Mutating a nanobody against YolD-like protein

Target, YolD-like protein: MAKAKVAKRPTRDEFELEELGNQLVDAKNEDSEILLTVWGRSEQVRGVIVNMDSRTRLVHVQDAEVLNKVPFMDIMRVDYPRD

Starting nanobody (the binder), numbered sequentially along its chain: QVQLQESGGGLVQAGGSLTLSCAVSGLTFGRYTMGWFRQAPGKEREFVAAIGRLGRNTYYTDSVKGRFTISRDNAKNTVFLQMNSLKPEDTAVYYCAALRGGFRRRLYRQGEYDYWGQGTQVTVSS

Structure prediction before any mutation:
Amino acid sequence: MAKAKVAKRPTRDEFELEELGNQLVDAKNEDSEILLTVWGRSEQVRGVIVNMDSRTRLVHVQDAEVLNKVPFMDIMRVDYPRD
Amino acid sequence: QVQLQESGGGLVQAGGSLTLSCAVSGLTFGRYTMGWFRQAPGKEREFVAAIGRLGRNTYYTDSVKGRFTISRDNAKNTVFLQMNSLKPEDTAVYYCAALRGGFRRRLYRQGEYDYWGQGTQVTVSS
Repeated sequence: MAKAKVAKRPTRDEFELEELGNQLVDAKNEDSEILLTVWGRSEQVRGVIVNMDSRTRLVHVQDAEVLNKVPFMDIMRVDYPRD
Repeated sequence: QVQLQESGGGLVQAGGSLTLSCAVSGLTFGRYTMGWFRQAPGKEREFVAAIGRLGRNTYYTDSVKGRFTISRDNAKNTVFLQMNSLKPEDTAVYYCAALRGGFRRRLYRQGEYDYWGQGTQVTVSS
């Protein structure tokens, strides 16, 4: 198979990043379970946002006993689970 | 079977107040964002207000800010719209709607909502 070219992380402007941040804050404020599409990962990160750490720029997503720390800039999309 | 049932509509004088209620059955109410839309004669249905699943986030169209208050009681599976300082321009059929999830820009779009009530008439006389 031909080797696939690794795509660079899409550039988002200030408006797009502000909208993403607002979506995460809204979900955290409602204690909503979310699904994150993360650049460079084949699987979505699922759980509840328990912290948005501005010093490290990591979003902390808890799924039962598993804590995922996801760089804000790597989050491409936020969805709500349908189940 | 999902059912959204609005009540509380009626005729009121300009400057008056009404409280709309929407009783919800057949779904896990606390998982849904709830919205109110309205449709005046000859106009398209427009967004009025929405409230997040726990009631911590609220959203309003500009023309009702400061006059309308959306709230919910998850123990009673009910969402409310308190309408104060009513104007003739608020005359419409008001619809309750439910959306599983959703984010800011999606909340304003009627096509994003999964379930709808049949509506209640609000008429504001001058």

All structures and binding effects here are computed estimates, and only experiments could confirm them.

Design 1. R53L and L54Y in CDR2 were combined with F103W in CDR3. The binder's Arg53 had hydrogen-bonded to target Glu30, Asp31 and Ser32, Leu54 had rested against Glu30 and Asp31, and Phe103 against Gln23, Val78, Asp79 and Tyr80. Built from the starting nanobody, the initial parent sequence, this variant was predicted to be much the weaker binder. It could not be placed reliably on the target. Lost hydrogen bonding or added bulk might have been responsible.

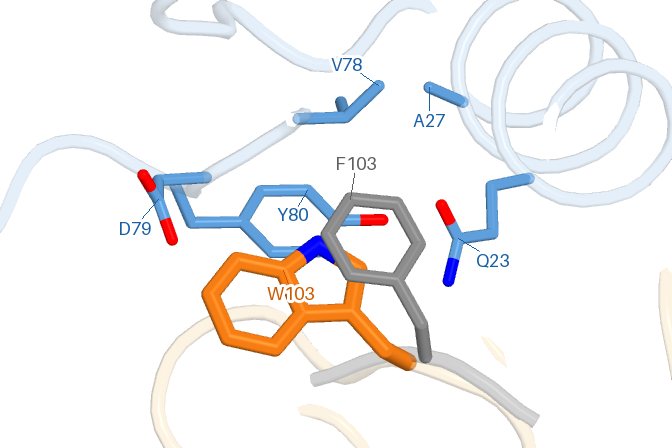
F103W laid onto the parent's pose near target Gln23, Val78 and Tyr80, with the old side chain gray, the new one orange and target residues blue. The close-ups each come from a single predicted structure, whose polar contacts are dashed; only those that persist from model to model count as bonds in the text.

Design 2. The mutations were R31P in CDR1, G55R in CDR2 and F103Q. The binder's Arg31 had made no steady contact, the Gly55 backbone had hydrogen-bonded to target Glu30, and Phe103 had lain by Gln23 and Tyr80. The modelled association seemed to deteriorate sharply, and no dependable binding position emerged. Adding proline and removing glycine both restrict a loop's backbone, while glutamine lacks a ring, so any of these could have mattered.

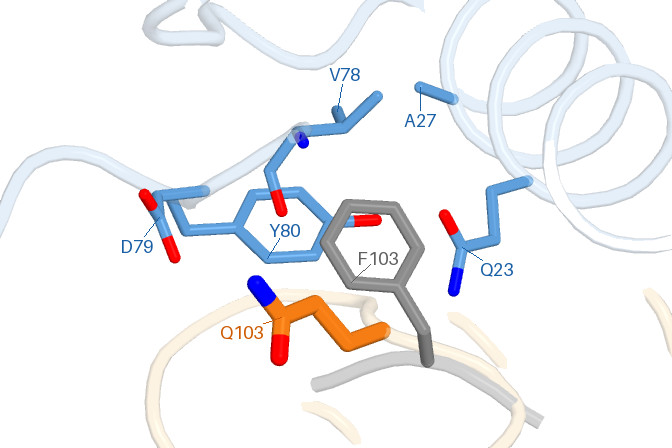
F103Q laid onto the parent's pose near target Gln23, Asp79 and Tyr80.

Design 3. R56N and N57R exchanged neighboring CDR2 side chains, alongside F103W. The binder's Arg56 had formed a salt bridge with target Asp31 and contacted Asn29 and Glu30, Asn57 had hydrogen-bonded to Asp26, Asn29 and Glu30, and Phe103 had lain against Tyr80. The prediction was that binding was far down, with the binding position unresolved. The exchange preserved charge but may have misplaced the bonding groups, although the tryptophan could also have been responsible.

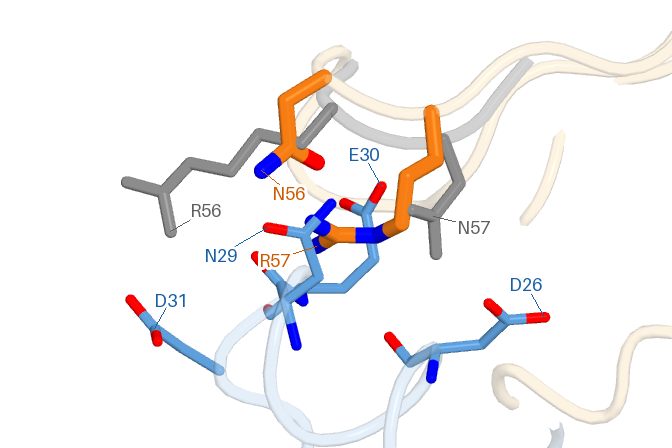
R56N and N57R laid onto the parent's pose near target Asp26, Asn29, Glu30 and Asp31.

Design 4. G52S added a small side chain to CDR2, where the binder's Gly52 had only grazed target Glu30. The binder was expected to show a large loss in affinity relative to the parent sequence. No trustworthy complex was obtained. So faint a contact did not explain this, but glycine may have allowed a backbone shape or close approach that the loop needed.

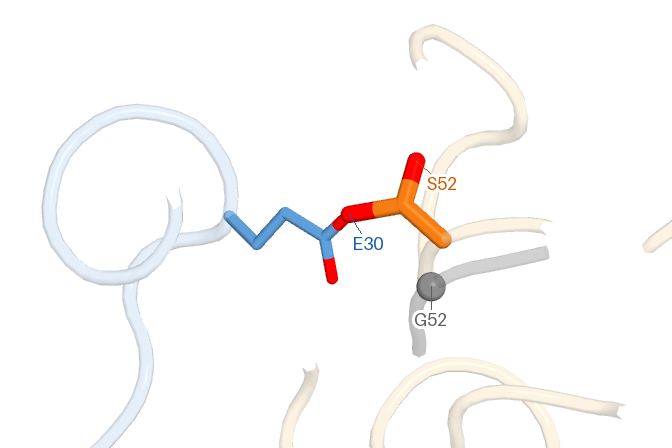
G52S beside target Glu30.

Design 5. G102F, R104I and R105K all altered CDR3. The binder's Gly102 had brushed target Tyr80, Arg104 had lain against Asn22 and formed a salt bridge with Asp26, and Arg105 had formed one with Glu19. Their predicted effect was to strengthen binding, and this became the parent sequence. The binder shifted, setting Phe102 against Asp26 and Glu30. Ile104 met Asp26 through side-chain contact and a backbone hydrogen bond, while Lys105 only skimmed Glu18 and Asn22. The binder's Arg106 now paired with Glu19 and Arg100 bonded to the Pro81 backbone, though Leu54 and Gly55 lost backbone bonds to Glu30. Covering the helix with nonpolar side chains may have outweighed the lost bonds, but no single mutation could be credited from this design.

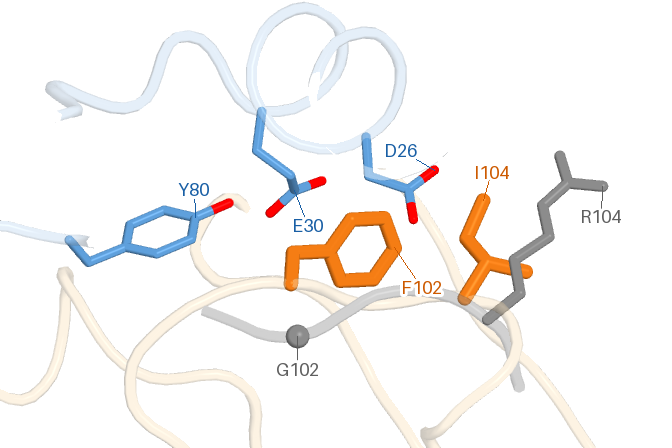
G102F and R104I near target Asp26, Glu30 and Tyr80, with the old binder laid onto the new pose.

Design 6. F103R replaced the CDR3 ring that had rested against target Tyr80 with a flexible, charged chain. The prediction was that the binder might well bind far less avidly. Its placement became uncertain. Despite the target's many acidic residues, this spot probably suited an aromatic ring better than another positive charge.

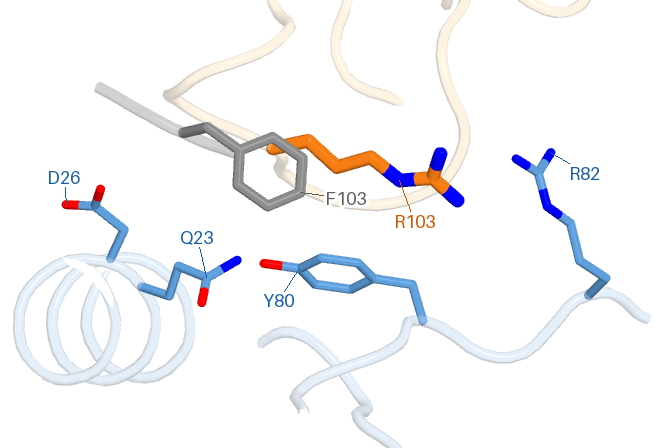
F103R near target Gln23, Asp26, Tyr80 and Arg82.

Design 7. R56K kept the positive charge at a CDR2 position where arginine had bonded to the backbone of target Asn29 and formed a salt bridge with Asp31. The variant was computed to be neither stronger nor weaker than the parent sequence, which was retained. Lys56 kept the Asn29 bond but lost the salt bridge. That ion pair apparently contributed little, as is common where water competes for the charges.

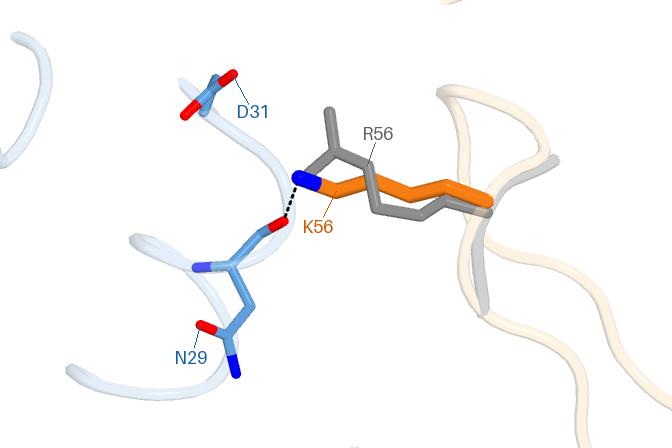
R56K beside target Asn29 and Asp31.

Design 8. R53L was combined with the reversions F102G and I104R. The binder's Arg53 had bonded to target Glu30, Asp31 and Ser32, Phe102 had covered Asp26 and Glu30, and Ile104 had sat against Asp26. The predicted association seemed to worsen greatly, leaving no credible arrangement of the pair. Removing polar groups from CDR2 and nonpolar surface from CDR3 may have loosened both loops.

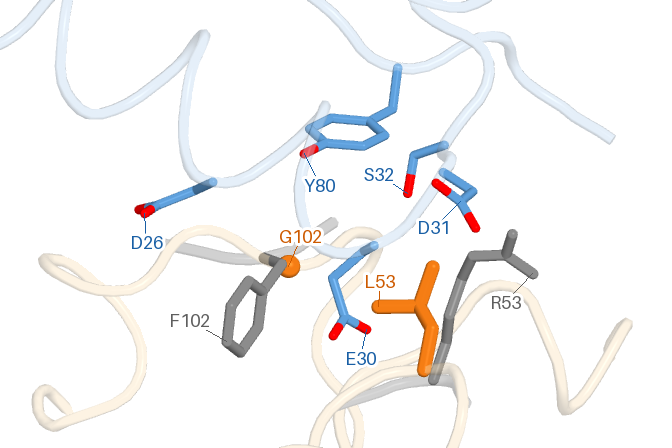
R53L and F102G laid onto the parent's pose near target Asp26, Glu30, Asp31 and Ser32.

Design 9. Y32G removed a CDR1 ring that had made only glancing contact with target Asp83. By the calculation, binding was steeply down, and the nanobody had no well-defined position. The contact was too slight to account for this. The binder's Tyr32 may instead have supported its own loops, which glycine would leave more mobile.

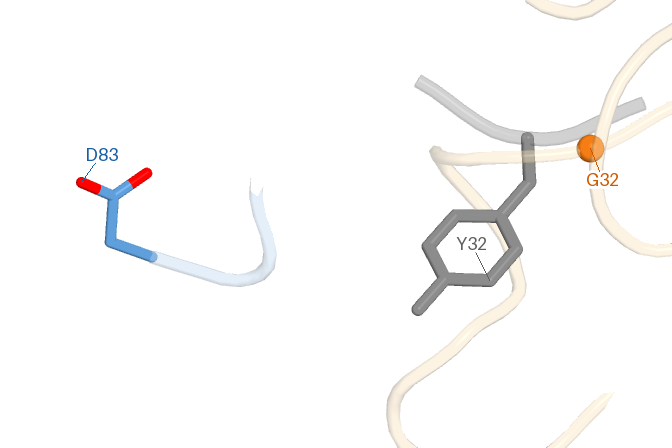
Y32G beside target Asp83.

Design 10. F102Y added a hydroxyl to the CDR3 ring lying against target Asp26 and Glu30. The binder was predicted to suffer a large loss in affinity relative to the parent sequence. Tyr102 stayed against Asp26 but lost Glu30, although the binder's Leu54 regained a backbone bond to that residue. The site may have had no room or bonding partner for the hydroxyl.

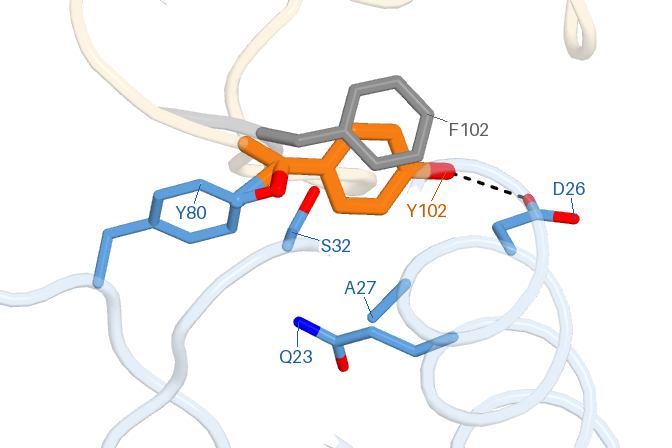
F102Y near target Gln23, Asp26, Ala27, Ser32 and Tyr80, with the old binder laid onto the new pose.

Design 11. F102G alone removed the binder's ring from target Asp26 and Glu30. Its computed effect was to weaken binding greatly, and the complex could no longer be modelled with assurance. The starting nanobody had managed with glycine here, but with Ile104 and Lys105 present, the interface appeared to depend on Phe102.

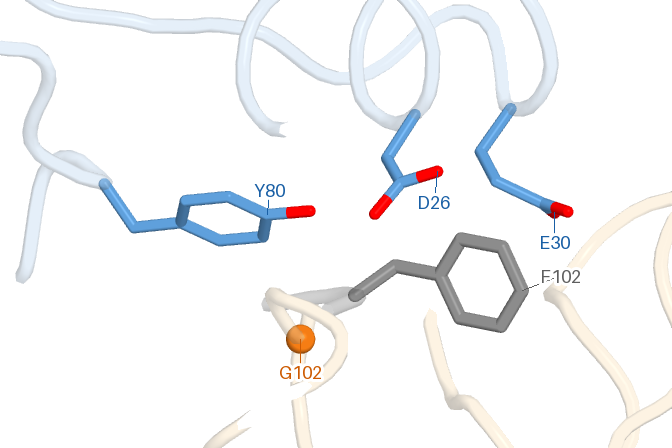
F102G near target Asp26, Glu30 and Tyr80.

Design 12. R100I changed a CDR3 residue facing the target's C-terminal loop. Arg100 had leaned on Tyr80, bonded to the Pro81 backbone and formed a salt bridge with Asp83. The model suggested that the binder might well bind more avidly, and this became the parent sequence. Ile100 nestled against Tyr80 and Arg82. The binder's Arg31 gained contact with Pro81 and Arg82, though it also neared the like-charged target Arg46, and Arg53 lost its bond to Ser32. Isoleucine probably suited the tyrosine ring and the hydrocarbon part of Arg82, while removing a positive charge from beside that arginine.

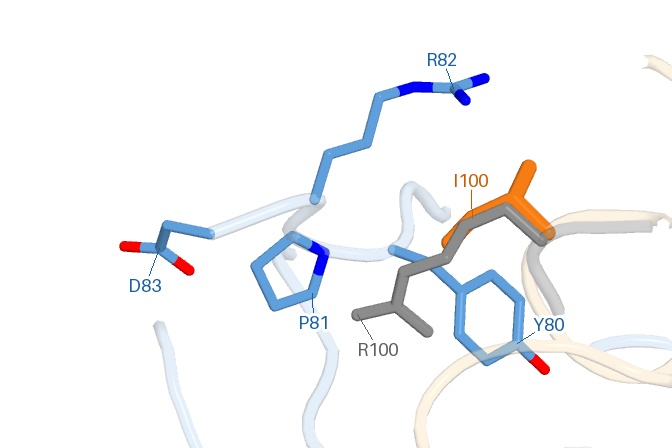
R100I near target Tyr80, Pro81, Arg82 and Asp83.

Design 13. R53N shortened and neutralized a CDR2 residue that had lain against target Glu30 and hydrogen-bonded to Glu30 and Asp31. The variant was predicted to be the stronger binder and replaced the parent sequence. Asn53 kept the bonds to Glu30, gave up Asp31 and restored the bond to Ser32. The binder's Gly55 and Arg56 gained backbone bonds to Glu30, and Arg31 bonded to the Asp83 backbone while leaving Arg82. Phe102 and Phe103 lost contacts with Tyr80. A compact amide may have let CDR2 settle more closely around the end of the helix.

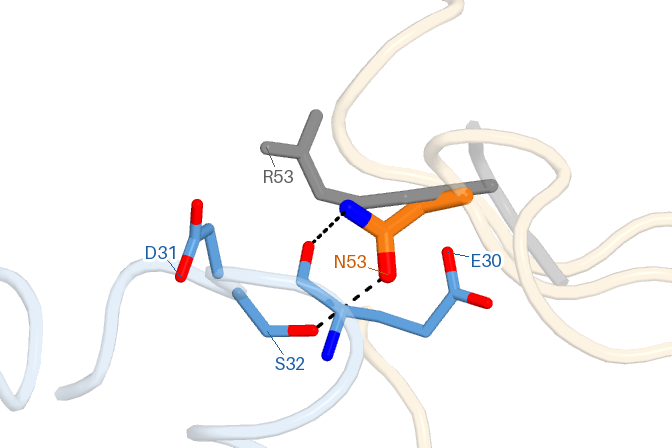
R53N beside target Glu30, Asp31 and Ser32.

Design 14. G52R, I100L and I104V were made together. The binder's Gly52 had just reached target Glu30, Ile100 had lain against Tyr80 and Arg82, and Ile104 against Asp26. The computed association seemed to deteriorate severely, with no reliable placement. Since even serine had been disfavored at position 52, arginine was a plausible cause, but the conservative CDR3 mutations could not be judged separately.

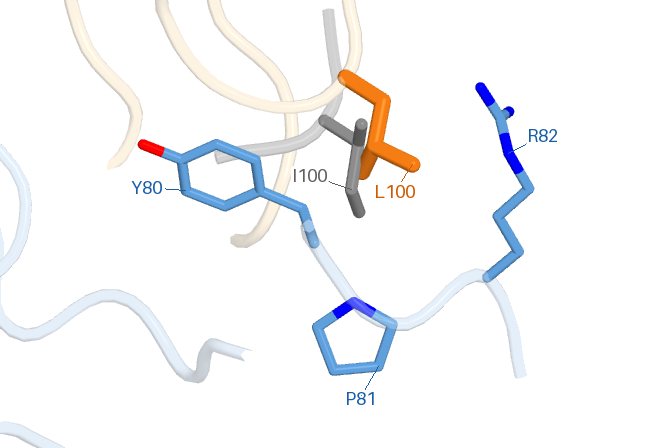
I100L near target Tyr80, Pro81 and Arg82.

Design 15. F102I exchanged the CDR3 ring on target Asp26 and Glu30 for a branched hydrocarbon. Predicted binding was far down. Ile102 kept both contacts and added side-chain contact and a backbone bond with Tyr80. The binder's Phe103 met Tyr80 but left Glu19 and Asn22, and Arg56 no longer leaned on Glu30. CDR3 seemed to have traded its hold on the helix for a less useful one on the C-terminal loop.

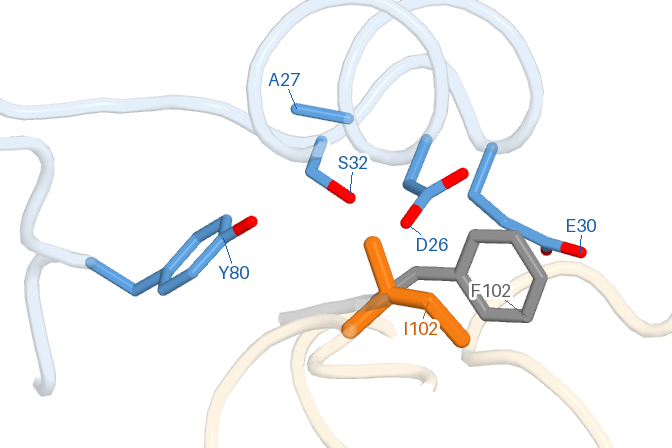
F102I near target Asp26, Ala27, Glu30, Ser32 and Tyr80.

Design 16. F102V put a smaller branched side chain in place of the same binder ring over target Asp26 and Glu30. A large loss in affinity relative to the parent sequence was expected. Val102 still touched both residues and made a backbone bond to Tyr80, but the binder's Asn53 lost its bonds to Glu30 and Arg31 its bond to Asp83. Taken with glycine, tyrosine and isoleucine, this suggested that the site needed phenylalanine's particular size and flat, nonpolar shape.

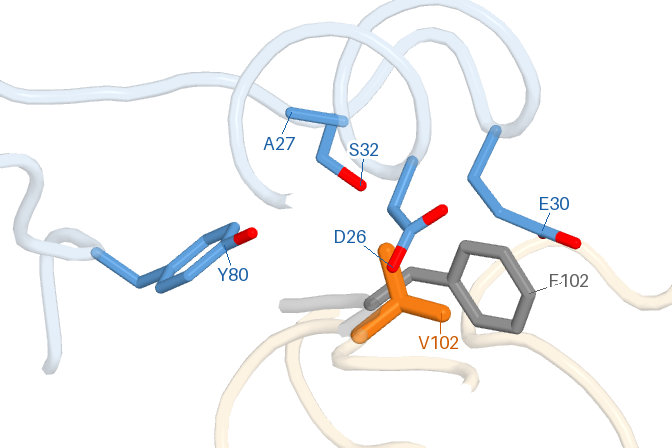
F102V near target Asp26, Ala27, Glu30, Ser32 and Tyr80.

Design 17. Y32F, N57S and I100F altered each CDR. The binder's Tyr32 had grazed target Arg82, Asn57 had hydrogen-bonded to Glu30, and Ile100 had rested against Tyr80 and Arg82. Their modelled effect was to weaken binding greatly. Phe32 made no steady contact, Ser57 kept the Glu30 bonds, and Phe100 reached Pro81 as well as Tyr80 and Arg82. The binder's Phe102 and Phe103 regained Tyr80 and Arg56 met Asp31, but Phe103 left Glu19 and Asn22, and Asn53 lost a bond to Glu30. As in design 15, CDR3 may have been drawn off the helix, though the responsible mutation was not isolated.

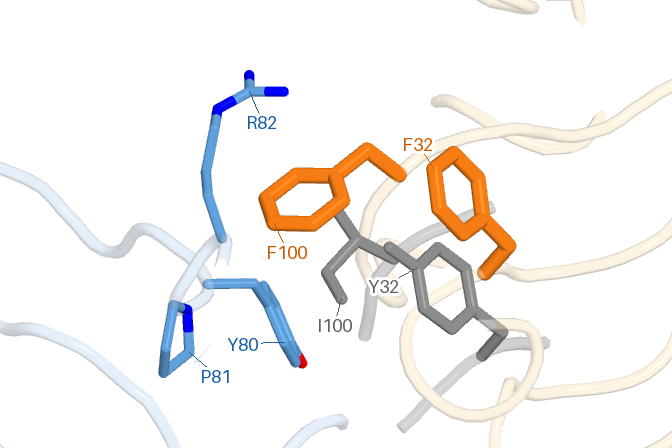
Y32F and I100F near target Tyr80, Pro81 and Arg82.

Design 13 was the best overall. It carried R53N, R100I, G102F, R104I and R105K, and was predicted to bind far better than the starting nanobody, with a confidently modelled interface.

Final sequence: QVQLQESGGGLVQAGGSLTLSCAVSGLTFGRYTMGWFRQAPGKEREFVAAIGNLGRNTYYTDSVKGRFTISRDNAKNTVFLQMNSLKPEDTAVYYCAALIGFFIKRLYRQGEYDYWGQGTQVTVSS

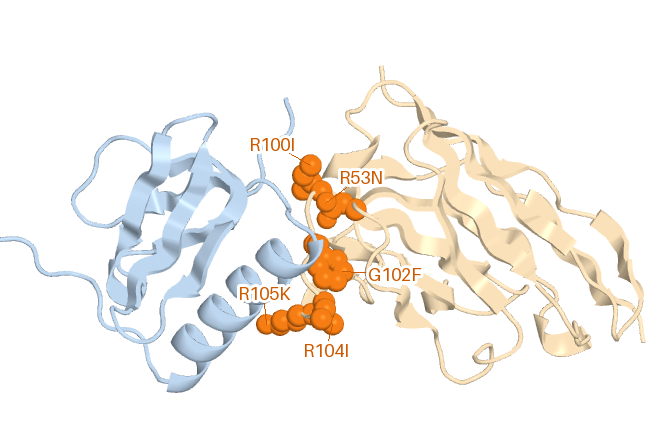
The whole final complex, with the target pale blue, the binder pale orange and side chains that differ from the start as orange spheres.

The predictions favored a binder that held the target's helix from Glu19 to Glu30, the adjoining Asp31 and Ser32, and the C-terminal loop. In CDR2, binder residues 53 to 57 all made backbone hydrogen bonds involving target Glu30. This arrangement favored glycine at 52 and a short, polar asparagine at 53, and accepted arginine or lysine at 56.

In CDR3, the predictions favored nonpolar side chains even against this acidic surface: Phe102 over target Asp26 and Glu30, Phe103 along Glu19, Asn22 and Gln23, and Ile100 against Tyr80 and Arg82. Ile104 lay against Asp26, though it was never varied alone. Salt bridges flanked this core, joining binder Lys105 to target Glu19, Arg56 to Asp31, Arg31 to Glu33 and Asp114 to Arg82.

The predictions disfavored adding a side chain at binder position 52, removing the ring at 32, placing arginine at 103, and every replacement tried for Phe102. Extra contact with target Tyr80 brought no predicted benefit when it came with a weaker hold on the helix.